Client: What is the starting design, and how does it sit? These are the sequences.

The target, an HTH araC/xylS-type domain-containing protein from Actinomycetes: MGHLPARRPAALDRLAERAGLSSRSLARRFTEQLGTSPGKWLLRQRLDAARVMLEQTDLPVETIATRVGLTSAVNLRRRFRAYLGTTPGAYRRTFGQP

The starting nanobody, numbered sequentially along its chain: QVQLVESGGGLVQAGGSLRLSCAASGLTFSDYTLGWFRQAPGKEREFVAAINIGGRTLYADSVKGRFTISRDNSKNTQYLQMNSLKPEDTAVYYCAAVFGNRSPLSLPLSYWGQGTQVTVSS

Predicted starting complex, target first:
């Protein structure tokens, strides 16, 4: 998973547990100190990882989606386009390895 | 000390054109991927265009066909030619540079200018 925006509980619960906080307290701290929600923050981390994988590997978009925790190529494409204004394919053609 | 300075912003009527420039000191653009981002009031900063070391370009869908990014390494300057401007293009425009053939979207590795205002009136 990691992977799904709606899969907030597992990854965020573990982070809250290691920090000694409830999930609600962790979300409050994110909002107060970082100006973003943990879910939005996590999504951006996953999209950044996908960008790096598009640059550095020739892995299929479907494999990238699974590895960065965005369940499907369809979801990755949709979120990547919302985040960057362009597609993973176009991005790779410009910044991928030859 | 690295410094990127944008210029060429201003007020223009819809349908008009502007050319933004970004000159650099403290780094040599020929080793850098270059880009432009913009931020409208109340919105998050968004990608506009990039040009890699080899001259390949990438554009956001919202500007493709209307904007052209280019570079002149001999003048250590990059440009954004903006044609067919629309009110929704109104924003502060930032130039960016990142070492190597990497995306300027790879924060925090990117250098940024302070921005130039572009206002498109209807």

Consultant: Its position on the target is uncertain, so no contacts can be assigned with confidence. Nothing here has been made or assayed; all structures and binding effects are computed.

Client: What does S106G do in the binder's CDR3?

Consultant: Ser106 has no known partner. With glycine, predicted binding is unchanged and the placement stays uncertain. The serine side chain seems to contribute little here.

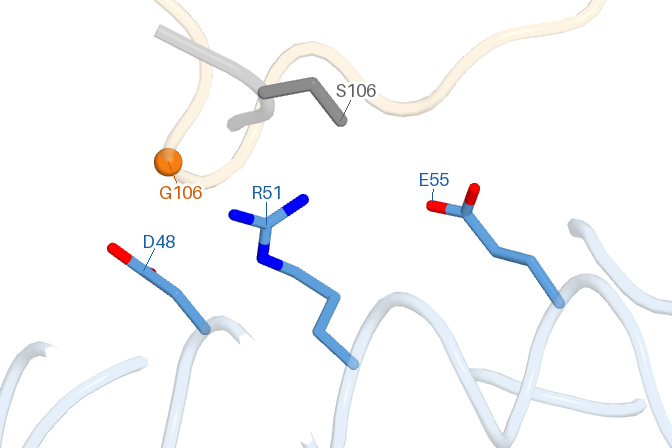
S106G beside target Asp48, Arg51 and Glu55, with the old side chain gray, the new one orange and target residues blue. Here and below, any dashes link polar atoms that lie close in one sampled model; the description keeps to bonds found in a majority of the models.

Client: What about L58Y, in CDR2?

Consultant: Leu58's contacts are likewise undefined. The change is predicted to be deleterious. Tyrosine adds bulk and a hydroxyl, but without a reliable pose neither can be blamed.

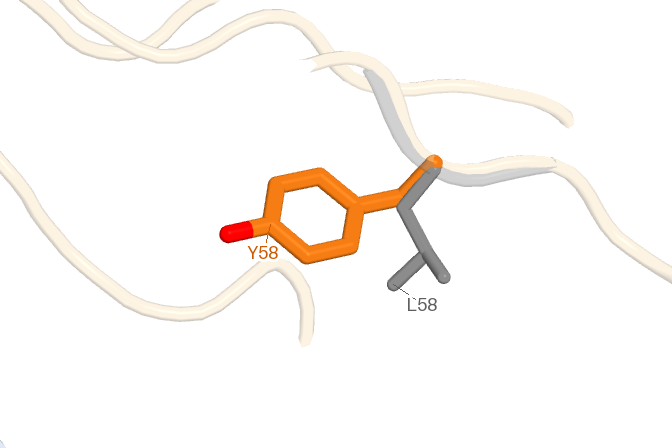
L58Y, with the old binder overlaid on the new pose and no target residue close enough to draw.

Client: And L58F/L105V?

Consultant: These replace leucines in CDR2 and CDR3, neither with established contacts. Predicted affinity falls, and no clear pose emerges. One side chain grows while the other shrinks, and their effects cannot be separated.

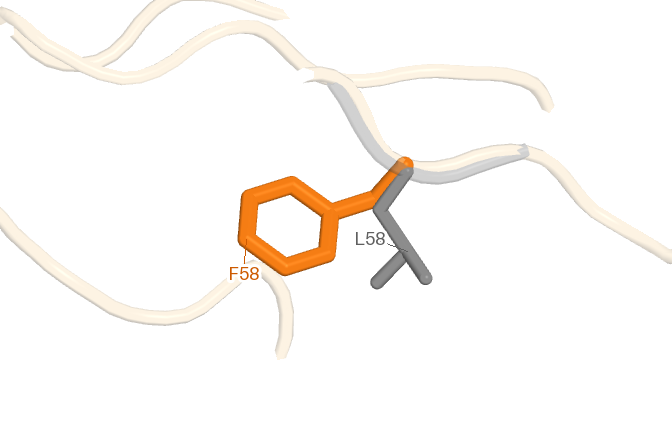
L58F, with the old binder overlaid on the new pose and no target residue within drawing range.

Client: How does L58D fare?

Consultant: It puts a charge in place of that same unplaced leucine. Predicted binding is reduced, with the pose still unresolved. Leucine outperforms both aspartate and tyrosine, suggesting a preference for a medium-sized hydrophobic side chain.

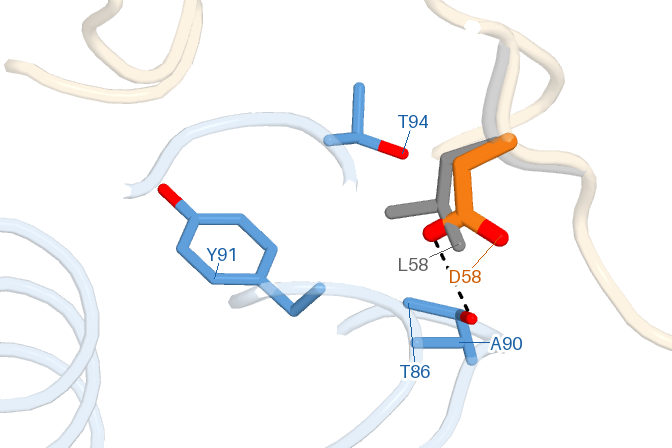
L58D near target Thr86, Ala90, Tyr91 and Thr94, with the old binder overlaid on the new pose.

Client: What happens with S103E?

Consultant: Ser103, in CDR3, has no assignable partner at this stage. Glutamate is predicted to be deleterious. Its length or charge may be unwelcome, but there are no dependable contacts to say which.

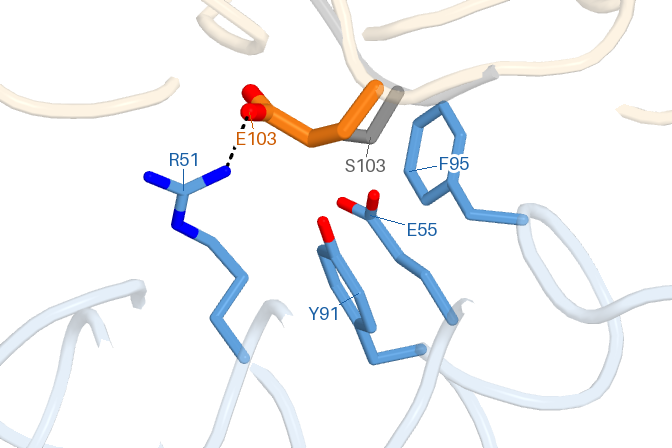
S103E near target Arg51, Glu55, Tyr91 and Phe95, with the old binder overlaid on the new pose.

Client: And S106Y?

Consultant: This gives the unplaced Ser106 a large aromatic ring. Predicted affinity falls, and the binder remains unsettled. Since glycine is tolerated, bulk may be the difficulty.

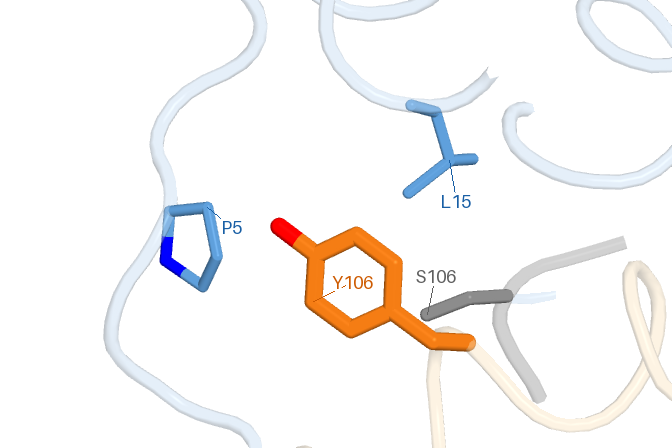
S106Y near target Pro5 and Leu15, with the old binder overlaid on the new pose.

Client: What comes of S103R/L105T?

Consultant: Neither CDR3 residue has defined contacts beforehand. Together, the changes reduce predicted binding and leave the pose in doubt. Either the added charge or the loss of leucine's hydrophobic surface could be responsible.

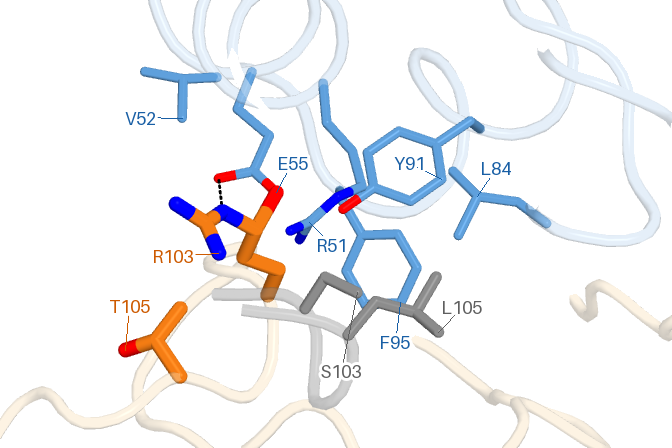
S103R/L105T with target Arg51, Val52, Glu55, Leu84, Tyr91 and Phe95.

Client: And S103A?

Consultant: It removes the hydroxyl from Ser103, whose partners are still unknown. This is predicted to be neutral, again without a trustworthy pose. A small side chain seems sufficient in this background, and the starting design remains the current lead.

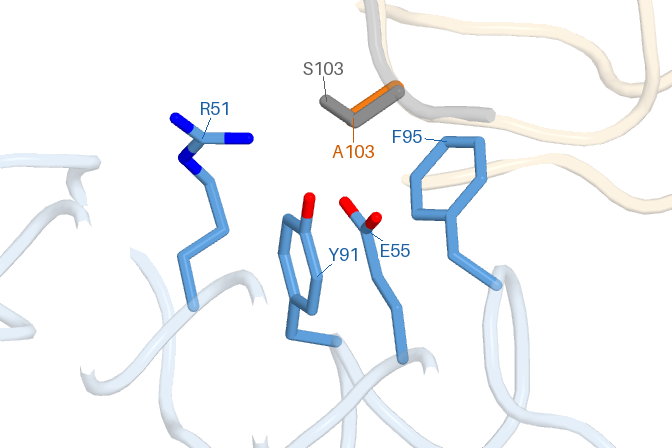
S103A with target Arg51, Glu55, Tyr91 and Phe95.

Client: What does L105F do?

Consultant: Leu105 has no established contacts either. With phenylalanine, predicted binding is improved, and this becomes the current lead. A defined pose appears, with Phe105 resting against target Arg51, Leu84 and Tyr91. The broad ring probably anchors CDR3 by covering the leucine, the tyrosine and the nonpolar stretch of the arginine.

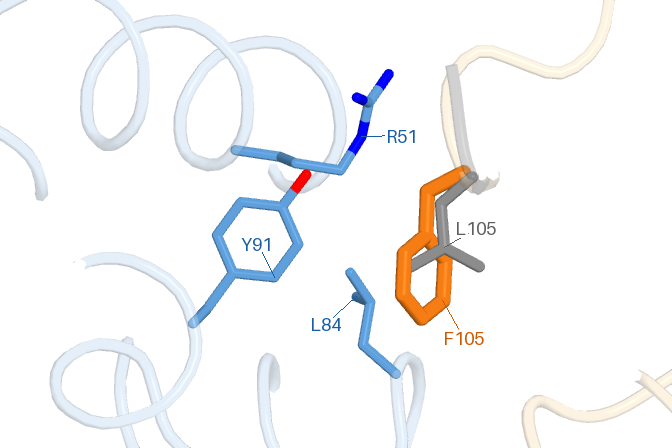
L105F with target Arg51, Leu84 and Tyr91, the old binder overlaid on the new pose.

Client: From there, what about S103I?

Consultant: Ser103 now hydrogen-bonds to target Tyr91 and lies against that ring and Phe95. With isoleucine, predicted affinity falls sharply, and the defined pose is lost. The hydroxyl is gone, and a side chain that branches next to the backbone may fit poorly against those rings.

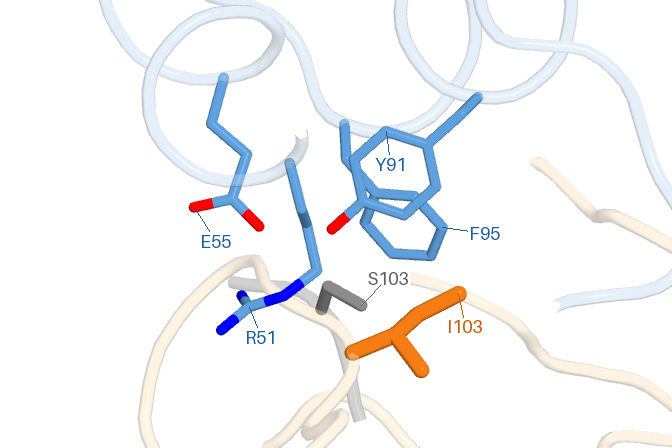
S103I with target Arg51, Glu55, Tyr91 and Phe95.

Client: And S106P?

Consultant: Ser106 only grazes target Arg51. The change is predicted to be deleterious. Proline makes the same light contact, so the cause may lie in its restriction of the loop's backbone.

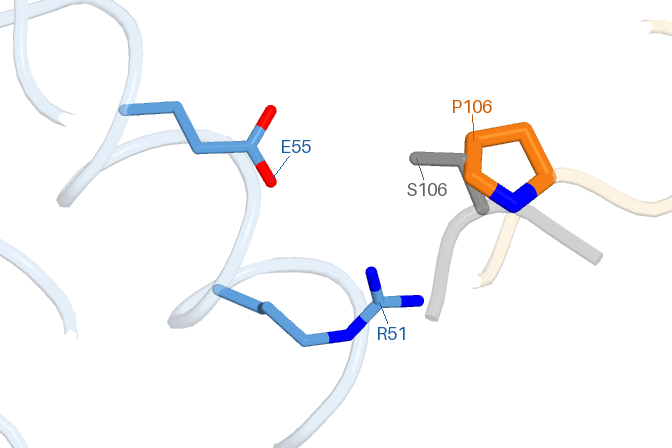
S106P with target Arg51 and Glu55.

Client: How does T33S/I53V turn out?

Consultant: Thr33 in CDR1 rests on target Phe95, while Ile53 in CDR2 has no lasting target contact. Predicted affinity rises, making this the current lead. Ser33 just brushes Phe95, Val53 still makes no consistent contact, and binder Ala50 now meets Phe95. Trimming may let that ring settle differently against the binder, though neither change can be credited alone.

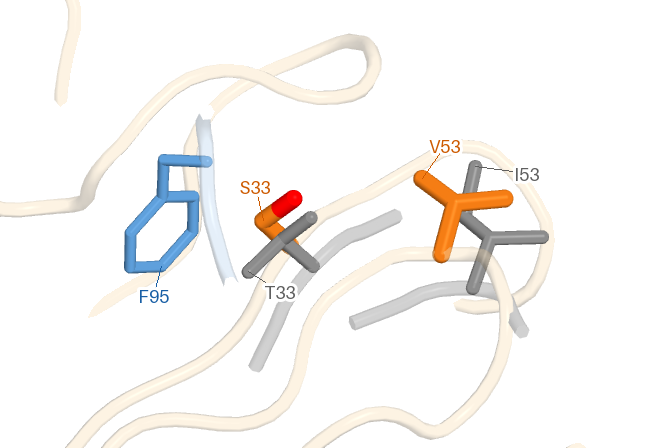
T33S/I53V with target Phe95.

Client: What about Y59T/F105R?

Consultant: Tyr59 in CDR2 skims target Gly85 and Thr86, and Phe105 lies against Arg51, Leu84 and Tyr91. Predicted binding is reduced. Thr59 grazes only Thr86, and Arg105 only Arg51. Binder Ser103 also loses its hydrogen bond to Tyr91, and Pro104 its contact with Phe95. Replacing the ring with a positive charge beside target Arg51 plausibly loosens CDR3, although Y59T may contribute.

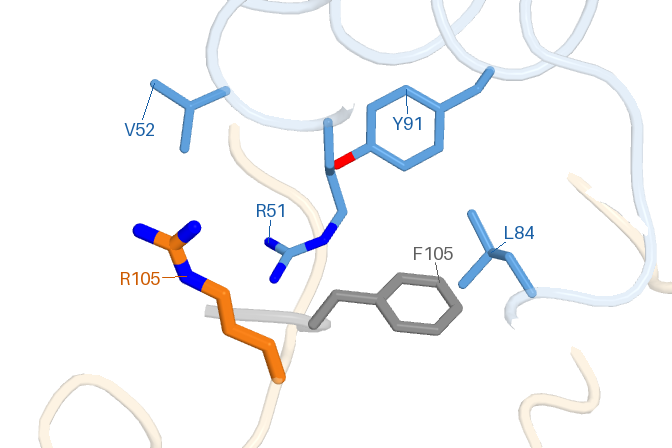
F105R with target Arg51, Val52, Leu84 and Tyr91.

Client: And S103M?

Consultant: Ser103 has its hydrogen bond to target Tyr91 and its packing with Tyr91 and Phe95. Methionine is predicted to be neutral, so the current lead keeps serine. Met103 contacts target Leu84, Tyr91 and Phe95. Binder Phe105 trades Arg51 and Tyr91 for Tyr83, and Pro104 leaves Phe95. New packing apparently offsets the losses, so the hydrogen bond is dispensable. Methionine's flexible, unbranched chain may fit where isoleucine cannot.

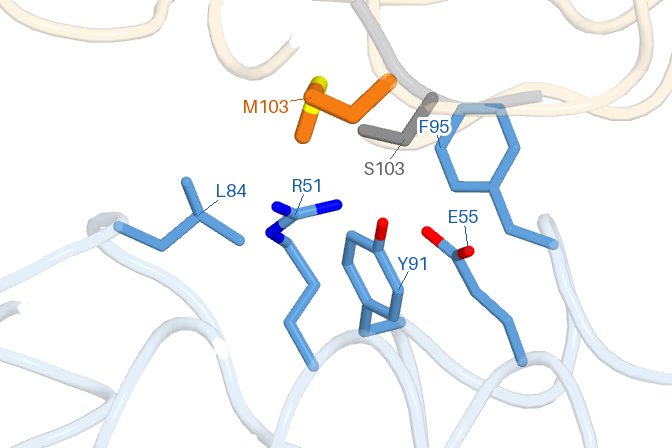
S103M with target Arg51, Glu55, Leu84, Tyr91 and Phe95.

Client: What does R102T/S106N do?

Consultant: In CDR3, Arg102 lightly touches target Phe95, and Ser106 brushes Arg51 and Glu55. The pair is predicted to be beneficial and joins the current lead. Thr102 hydrogen-bonds to Glu55, while Asn106 only grazes Arg51. Binder Pro104 loses contact with Phe95, and Phe105 with Tyr91. A short, well-placed hydroxyl may outweigh those losses, but the step does not isolate either change.

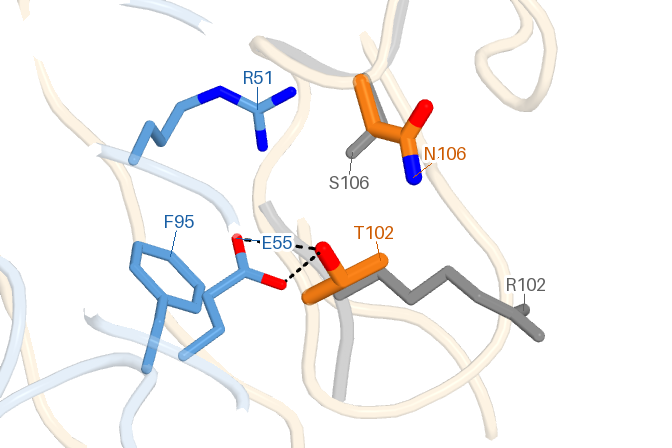
R102T/S106N with target Arg51, Glu55 and Phe95.

Client: And S110T?

Consultant: Ser110, in CDR3, makes no persistent contact with the target. Predicted binding is improved, so the change is kept. Thr110 makes none either, so contacts do not explain the gain; an effect on loop shape is only a guess.

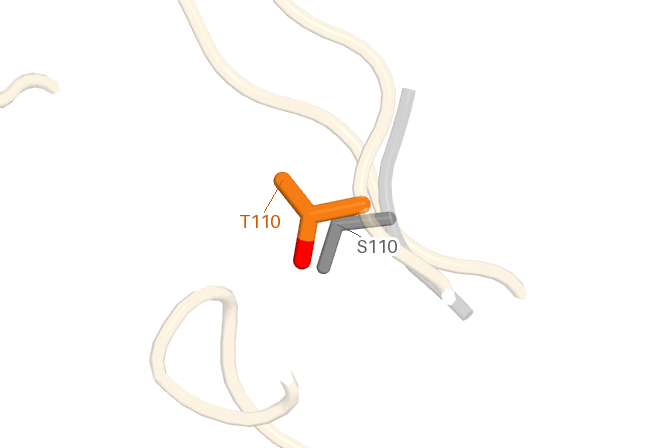
S110T, with no target residue close enough to draw.

Client: Which design comes out best overall?

Consultant: The one carrying T33S/I53V/R102T/L105F/S106N/S110T. Its predicted binding is greatly improved over the start, though the modelled interface is only moderately certain.

Its sequence: QVQLVESGGGLVQAGGSLRLSCAASGLTFSDYSLGWFRQAPGKEREFVAAINVGGRTLYADSVKGRFTISRDNSKNTQYLQMNSLKPEDTAVYYCAAVFGNTSPFNLPLTYWGQGTQVTVSS

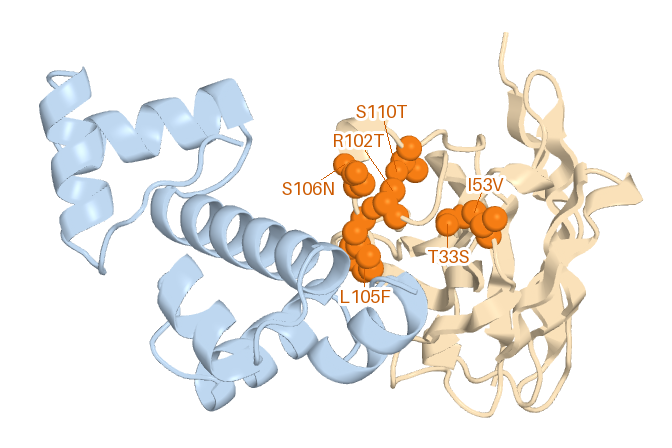
The final complex, target pale blue and binder pale orange, with side chains that differ from the start as orange spheres.

Client: What does this target want from a binder?

Consultant: The predictions favor covering a largely helical patch around target Leu84, Tyr91 and Phe95. In the binder's CDR3, that means phenylalanine at 105 against Arg51 and Leu84, the only single change shown to establish a pose. Serine at 103 hydrogen-bonds to Tyr91, with methionine a tolerated alternative, and threonine at 102 reaches Glu55.

In CDR2, they favor leucine at 58, lying across target Thr86, Ala90, Tyr91, Thr94 and Phe95. Binder Ala50 and Asn52 also meet Phe95. Asn52 and Arg56 hydrogen-bond to the target backbone at Thr94 and Arg93, respectively, and the backbone of Thr57 bonds to Thr94. Framework acids complement the target's basic residues: binder Glu44 forms salt bridges with Lys40 and Arg44, and Asp61 pairs with Arg81 while making a backbone hydrogen bond to Gly85. Apart from Leu58, these positions are never varied, so their importance is inferred from the model.

The predictions argue against tyrosine or aspartate at binder position 58, glutamate and especially isoleucine at 103, and tyrosine or proline at 106. Valine, threonine and arginine at 105 are also suspect, though each appears only alongside another change.